Mutating a nanobody against a DUF7253 domain-containing protein

The target is a DUF7253 domain-containing protein from unclassified Caudoviricetes: MRYIGEIGFAETRETSPGIWQEVITPRRYRGTVRTASRRYNDGDYVNGSLKTNAVISIVGDDYAFKYLFAIRWCMWMNTLWTVAYVDVKRPRIELTLGDRYNVQNGG

The starting nanobody, numbered sequentially along its chain: QVQLVESGGGLVQPGRSLRLSCAASGYTLSNKPAAWYRQAPGKQRELVASILNDGVTYYADSVKGRFTISRDNGKNTVYLQMNSLKPEDTAVYYCNVQVNKYWGQGTQVTVSS

All structures and binding effects described here are computed, not measured.

The first variant makes the mutation S50E in the nanobody's CDR2, where Ser50 rests against the target's Phe69. Predicted binding is weaker. The glutamate keeps that contact and reaches the target's Lys66, though without a salt bridge, and the binder's Gln98 gains a hydrogen bond to the backbone of target Ala84. A larger, charged group probably sits poorly beside the aromatic ring. The starting design remains the running best.

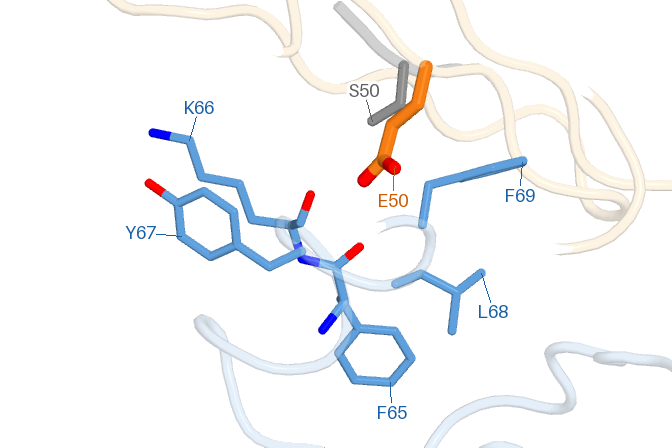
S50E, with the old side chain in gray, the new one in orange, and target residues including Lys66 and Phe69 in blue. Here and below, any dashes link polar atoms that lie close in one sampled model; a bond that most other predictions lack is treated as absent in the text.

Next comes D54Y, also in CDR2. Asp54 forms a salt bridge with the target's Arg90. The mutation is predicted to destabilize the complex severely, leaving no reliable bound model to inspect. Tyrosine cannot supply the negative charge that pairs with arginine, and its bulk may add to the problem. Asp54 stays.

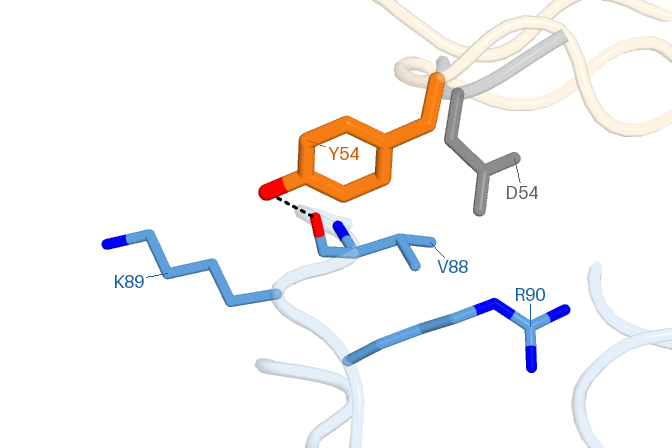
D54Y beside the target's Val88, Lys89 and Arg90.

N53G removes the neighboring side chain. Asn53 hydrogen bonds to the target's Asp87 and to the backbone of Val88, and it also leans on Val88. The variant is expected to be a stronger binder. Gly53 makes no lasting contact with the target, but the binder's Lys32 now forms a salt bridge with Asp87. Removing the asparagine may clear the way for that pairing, or glycine may let the loop turn with less strain. N53G joins the running best.

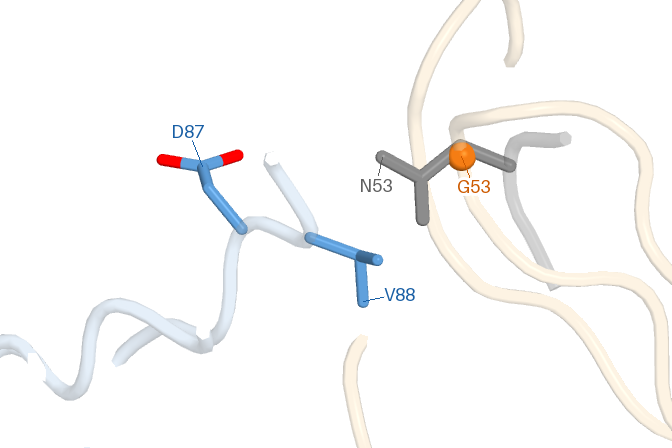
N53G with the target's Asp87 and Val88.

S50R puts a long, positive side chain in place of the serine that touches the target's Phe69. Predicted binding is much weaker, and the nanobody cannot be placed on the target with confidence. Since both charges fare worse than serine here, a shortage of room seems a likelier cause than the sign of the charge. The mutation is dropped.

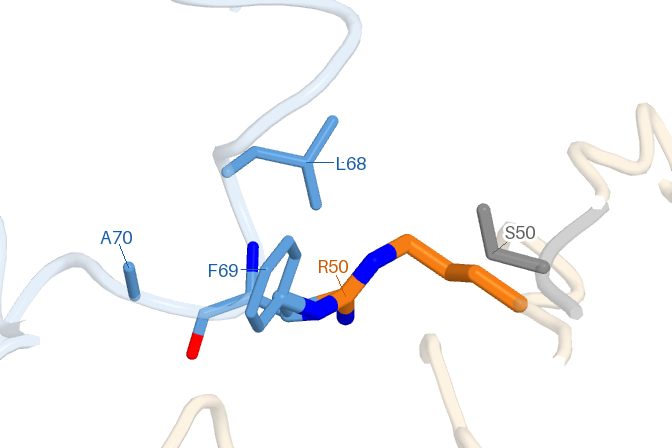
S50R near the target's Leu68, Phe69 and Ala70.

In CDR1, P33M replaces a proline that lies against the target's Leu68 and Phe69. This is predicted to destabilize the complex. Methionine keeps both contacts and extends to the target's Val86, but the salt bridge from binder Lys32 to target Asp87 disappears. The longer side chain may shift the loop enough to pull its neighbor away, so Pro33 is retained.

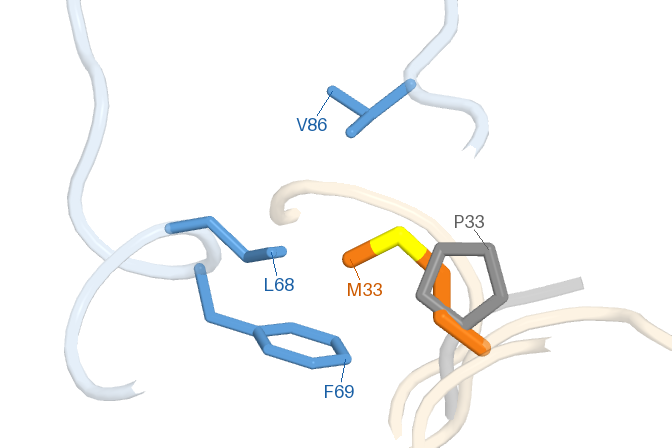
P33M with the target's Leu68, Phe69 and Val86.

N31W changes another CDR1 residue, Asn31, which has no consistent contact with the target. Predicted binding is essentially unchanged. The tryptophan only grazes the target's Asp87, so its large ring probably finds little surface to bury. The running best keeps Asn31.

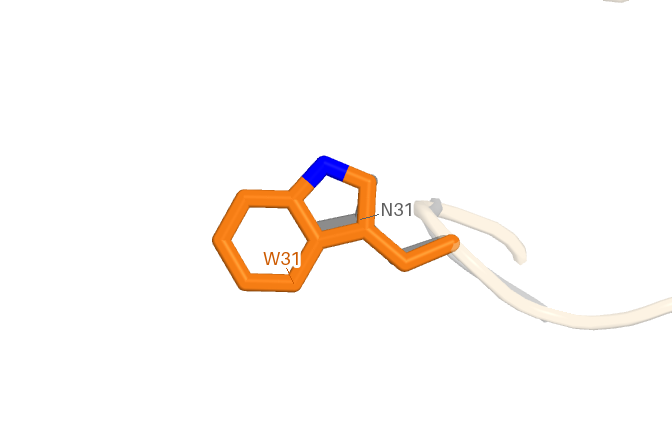
N31W, with no target residue near enough to be drawn.

S50Y offers an aromatic ring where Ser50 meets the target's Phe69. The variant is expected to be a far weaker binder, and it yields no trustworthy bound structure. Aromatic rings often pack well together, but only when there is space for both. Together with glutamate and arginine, tyrosine suggests that this position needs to be small, and the serine stays.

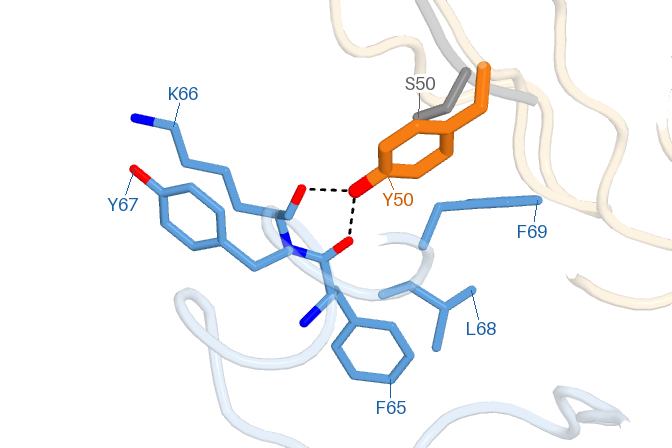
S50Y alongside target residues Phe65 through Phe69.

L52P alters a CDR2 leucine that, in the running best, nestles against the target's Phe65, Leu68 and Val88. Predicted binding becomes much weaker. Of those partners, proline reaches only Phe65, and the binder's Tyr37 and Asn100 both lose their hydrogen bonds to the backbone of target Phe69. A short ring that constrains the main chain probably underfills this hydrophobic patch and disturbs how the whole nanobody sits. It is not carried forward.

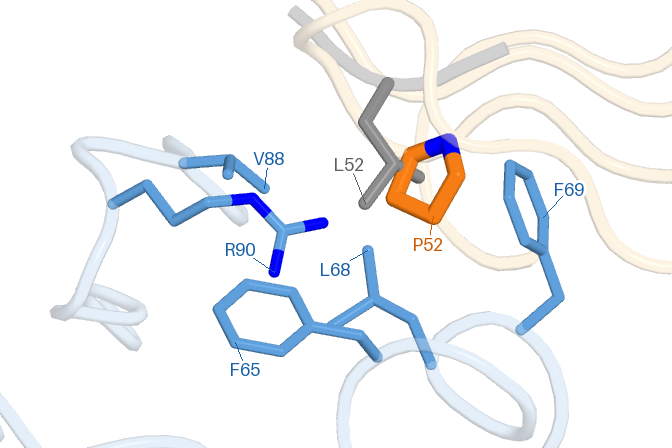
L52P with the target's Phe65, Leu68, Phe69 and Val88.

L52W puts the largest aromatic side chain in place of the same leucine, facing the target's Phe65, Leu68 and Val88. A large destabilization of the complex is predicted, with no dependable binding arrangement. Tryptophan is hydrophobic enough for these neighbors, but its rigid double ring is probably too big to fit among them. Leu52 remains.

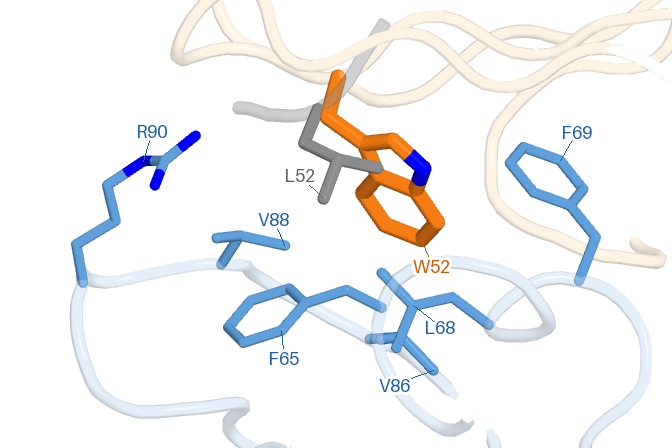
L52W among target residues including Phe65, Leu68, Val86 and Val88.

With L52F, a single aromatic ring replaces the leucine and its contacts to target Phe65, Leu68 and Val88. This variant, too, is expected to be a much weaker binder, and its placement on the target is uncertain. The site appears to select for shape as well as hydrophobicity, with branched leucine fitting where proline and flat rings do not. The running best is unchanged.

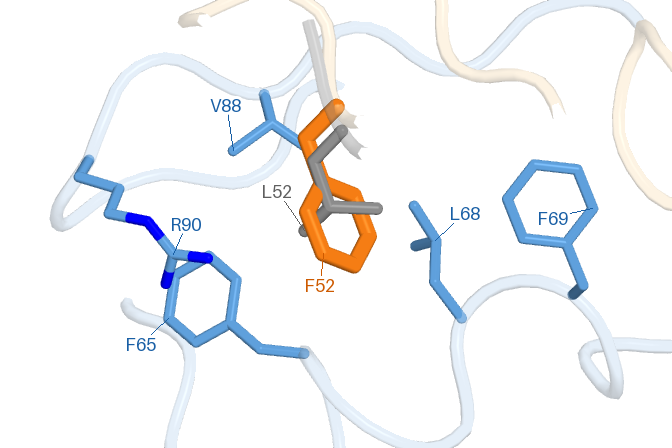
L52F facing the target's Phe65, Leu68 and Val88.

In CDR3, K101R swaps one positive residue for another. Lys101 lies against the target's Tyr85 in the running best. Predicted binding stays about the same. The arginine just brushes the target's Ala84, which suggests that the contact with Tyr85 contributes little. The lysine is kept.

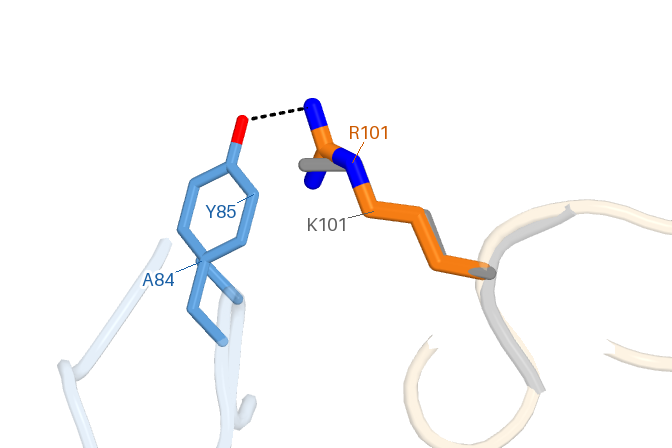
K101R next to the target's Ala84 and Tyr85.

N96V changes a CDR3 asparagine that presses on the target's Phe69. The mutation is predicted to stabilize the complex. Valine holds the same contact, and the binder's Lys101 gains a hydrogen bond to the backbone of target Ala84. A compact nonpolar side chain is probably a better neighbor for the phenyl ring than an amide, which gives up water when it is buried. The running best now carries N53G and N96V.

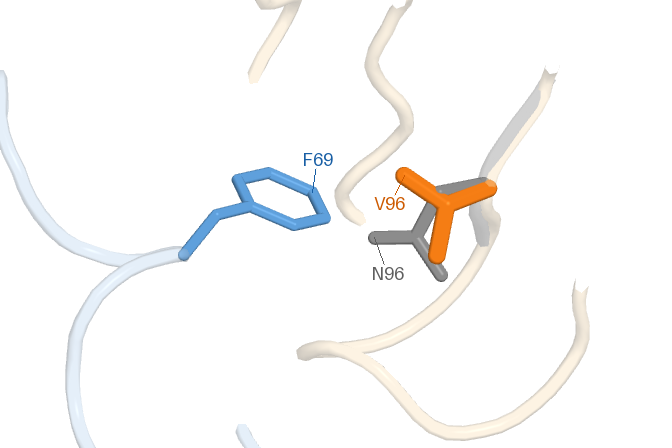
N96V against the target's Phe69.

P33E introduces a negative charge where Pro33 touches the target's Leu68 and Phe69. Predicted binding is far weaker. Glutamate contacts both residues and also the target's Val88, but the surrounding packing suffers: the binder's Leu52 and Val99 come away from target Leu68, and its Gln98 stops packing against target Val86. A long side chain ending in a carboxylate likely both crowds this hydrophobic patch and is costly to bury there. The mutation is discarded.

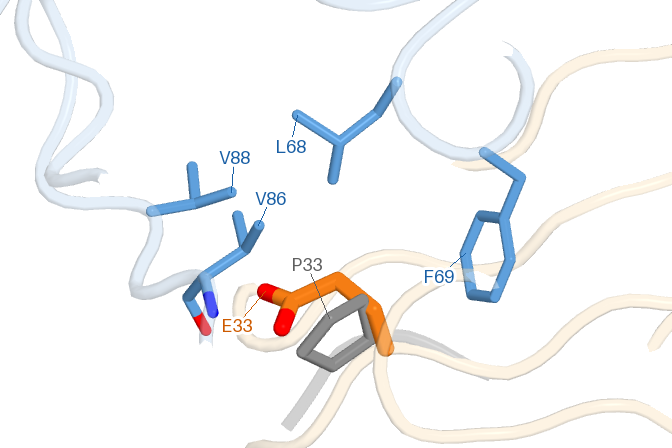
P33E with the target's Leu68, Phe69, Val86 and Val88.

V96W enlarges the valine that now sits on the target's Phe69. The result is expected to be a weaker binder. Tryptophan still touches Phe69, but the binder's Asn100 moves its hydrogen bond from the backbone of that residue to the backbone of target Ile71. The binder's Leu52 also loses target Leu68, and Lys101 loses its bond to target Ala84. The extra bulk seems to nudge the interface out of position, so Val96 stays.

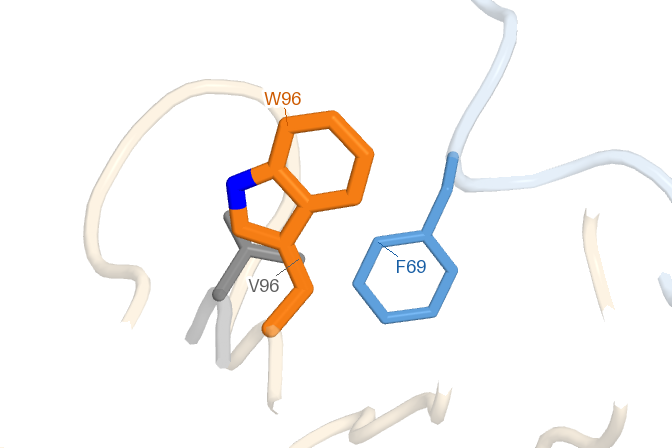
V96W against the target's Phe69.

P33N places a short, neutral amide where the proline meets the target's Leu68 and Phe69. Here predicted binding is stronger. Asparagine preserves both contacts and adds a hydrogen bond to the backbone of target Val86. Elsewhere, the binder's Asp61 gains a salt bridge with target Lys66, while Gln98 gives up its packing on target Val86 and Lys101 its bond to target Ala84. Shorter than methionine or glutamate, asparagine probably fits the space while satisfying a backbone group at the edge of the patch. P33N is added to the running best.

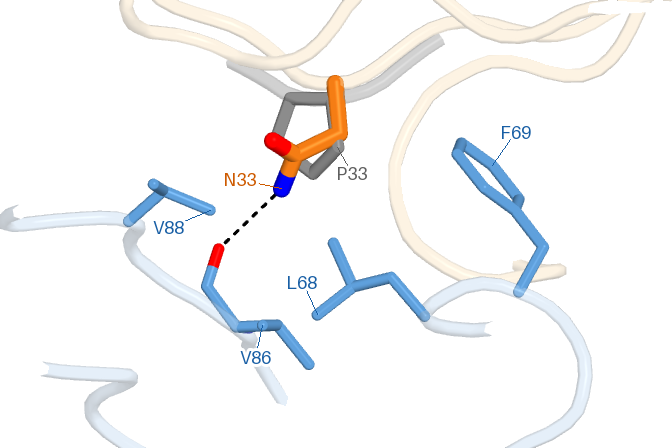
P33N with the target's Leu68, Phe69, Val86 and Val88.

Y59E mutates a CDR2 tyrosine that makes only glancing contact with the target's Lys66. The predicted stability of the complex hardly changes. Glutamate is just as marginal a neighbor and forms no salt bridge, probably because it is not placed to reach the lysine's charge. Tyr59 is retained.

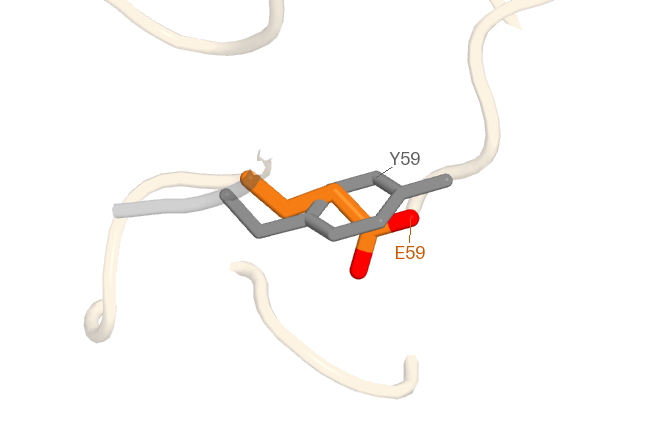
Y59E, with no target residue close enough to appear.

The best design overall carries P33N, N53G and N96V. It is expected to be a much stronger binder than the starting nanobody, and its interface is modelled with confidence.

Its sequence is: QVQLVESGGGLVQPGRSLRLSCAASGYTLSNKNAAWYRQAPGKQRELVASILGDGVTYYADSVKGRFTISRDNGKNTVYLQMNSLKPEDTAVYYCVVQVNKYWGQGTQVTVSS

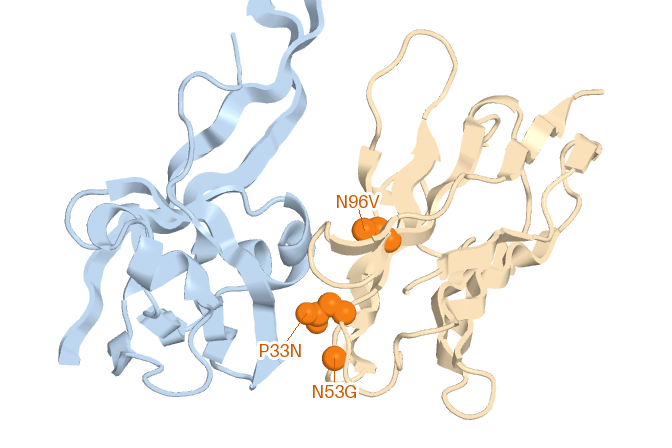
The final complex, with the target in pale blue, the binder in pale orange, and side chains that differ from the start as orange spheres.

The predictions favor a binder that fits closely around the target's helical patch of Phe65, Leu68 and Phe69. Phe69 is the center, surrounded by the binder's Asn33, Ala35, Ser50, Val96 and Val99, while Tyr37 and Asn100 hydrogen bond to its backbone. Among the residues tried, the preferred ones are a small serine at 50, a compact hydrophobic valine at 96, and a leucine at 52 to span the target's Phe65, Leu68 and Val88. Position 33 does best with a short, neutral amide that can reach the backbone of target Val86, as the binder's Gln98 also does.

Around this core, the models favor acidic partners for the target's basic residues, with Asp54 paired to Arg90 and Asp61 to Lys66. The binder's Tyr58 also contacts both, and its Gln44 meets the target's Thr12 and Trp20, though of these binder positions only 54 was varied. Glycine is preferred over asparagine at binder position 53, while the mutations tried at 31, 59 and 101 make little difference. The changes to avoid are long or charged side chains at 33 and 50, aromatic rings at 50, 52 and 96, proline at 52, and trading the aspartate at 54 for a bulky neutral residue.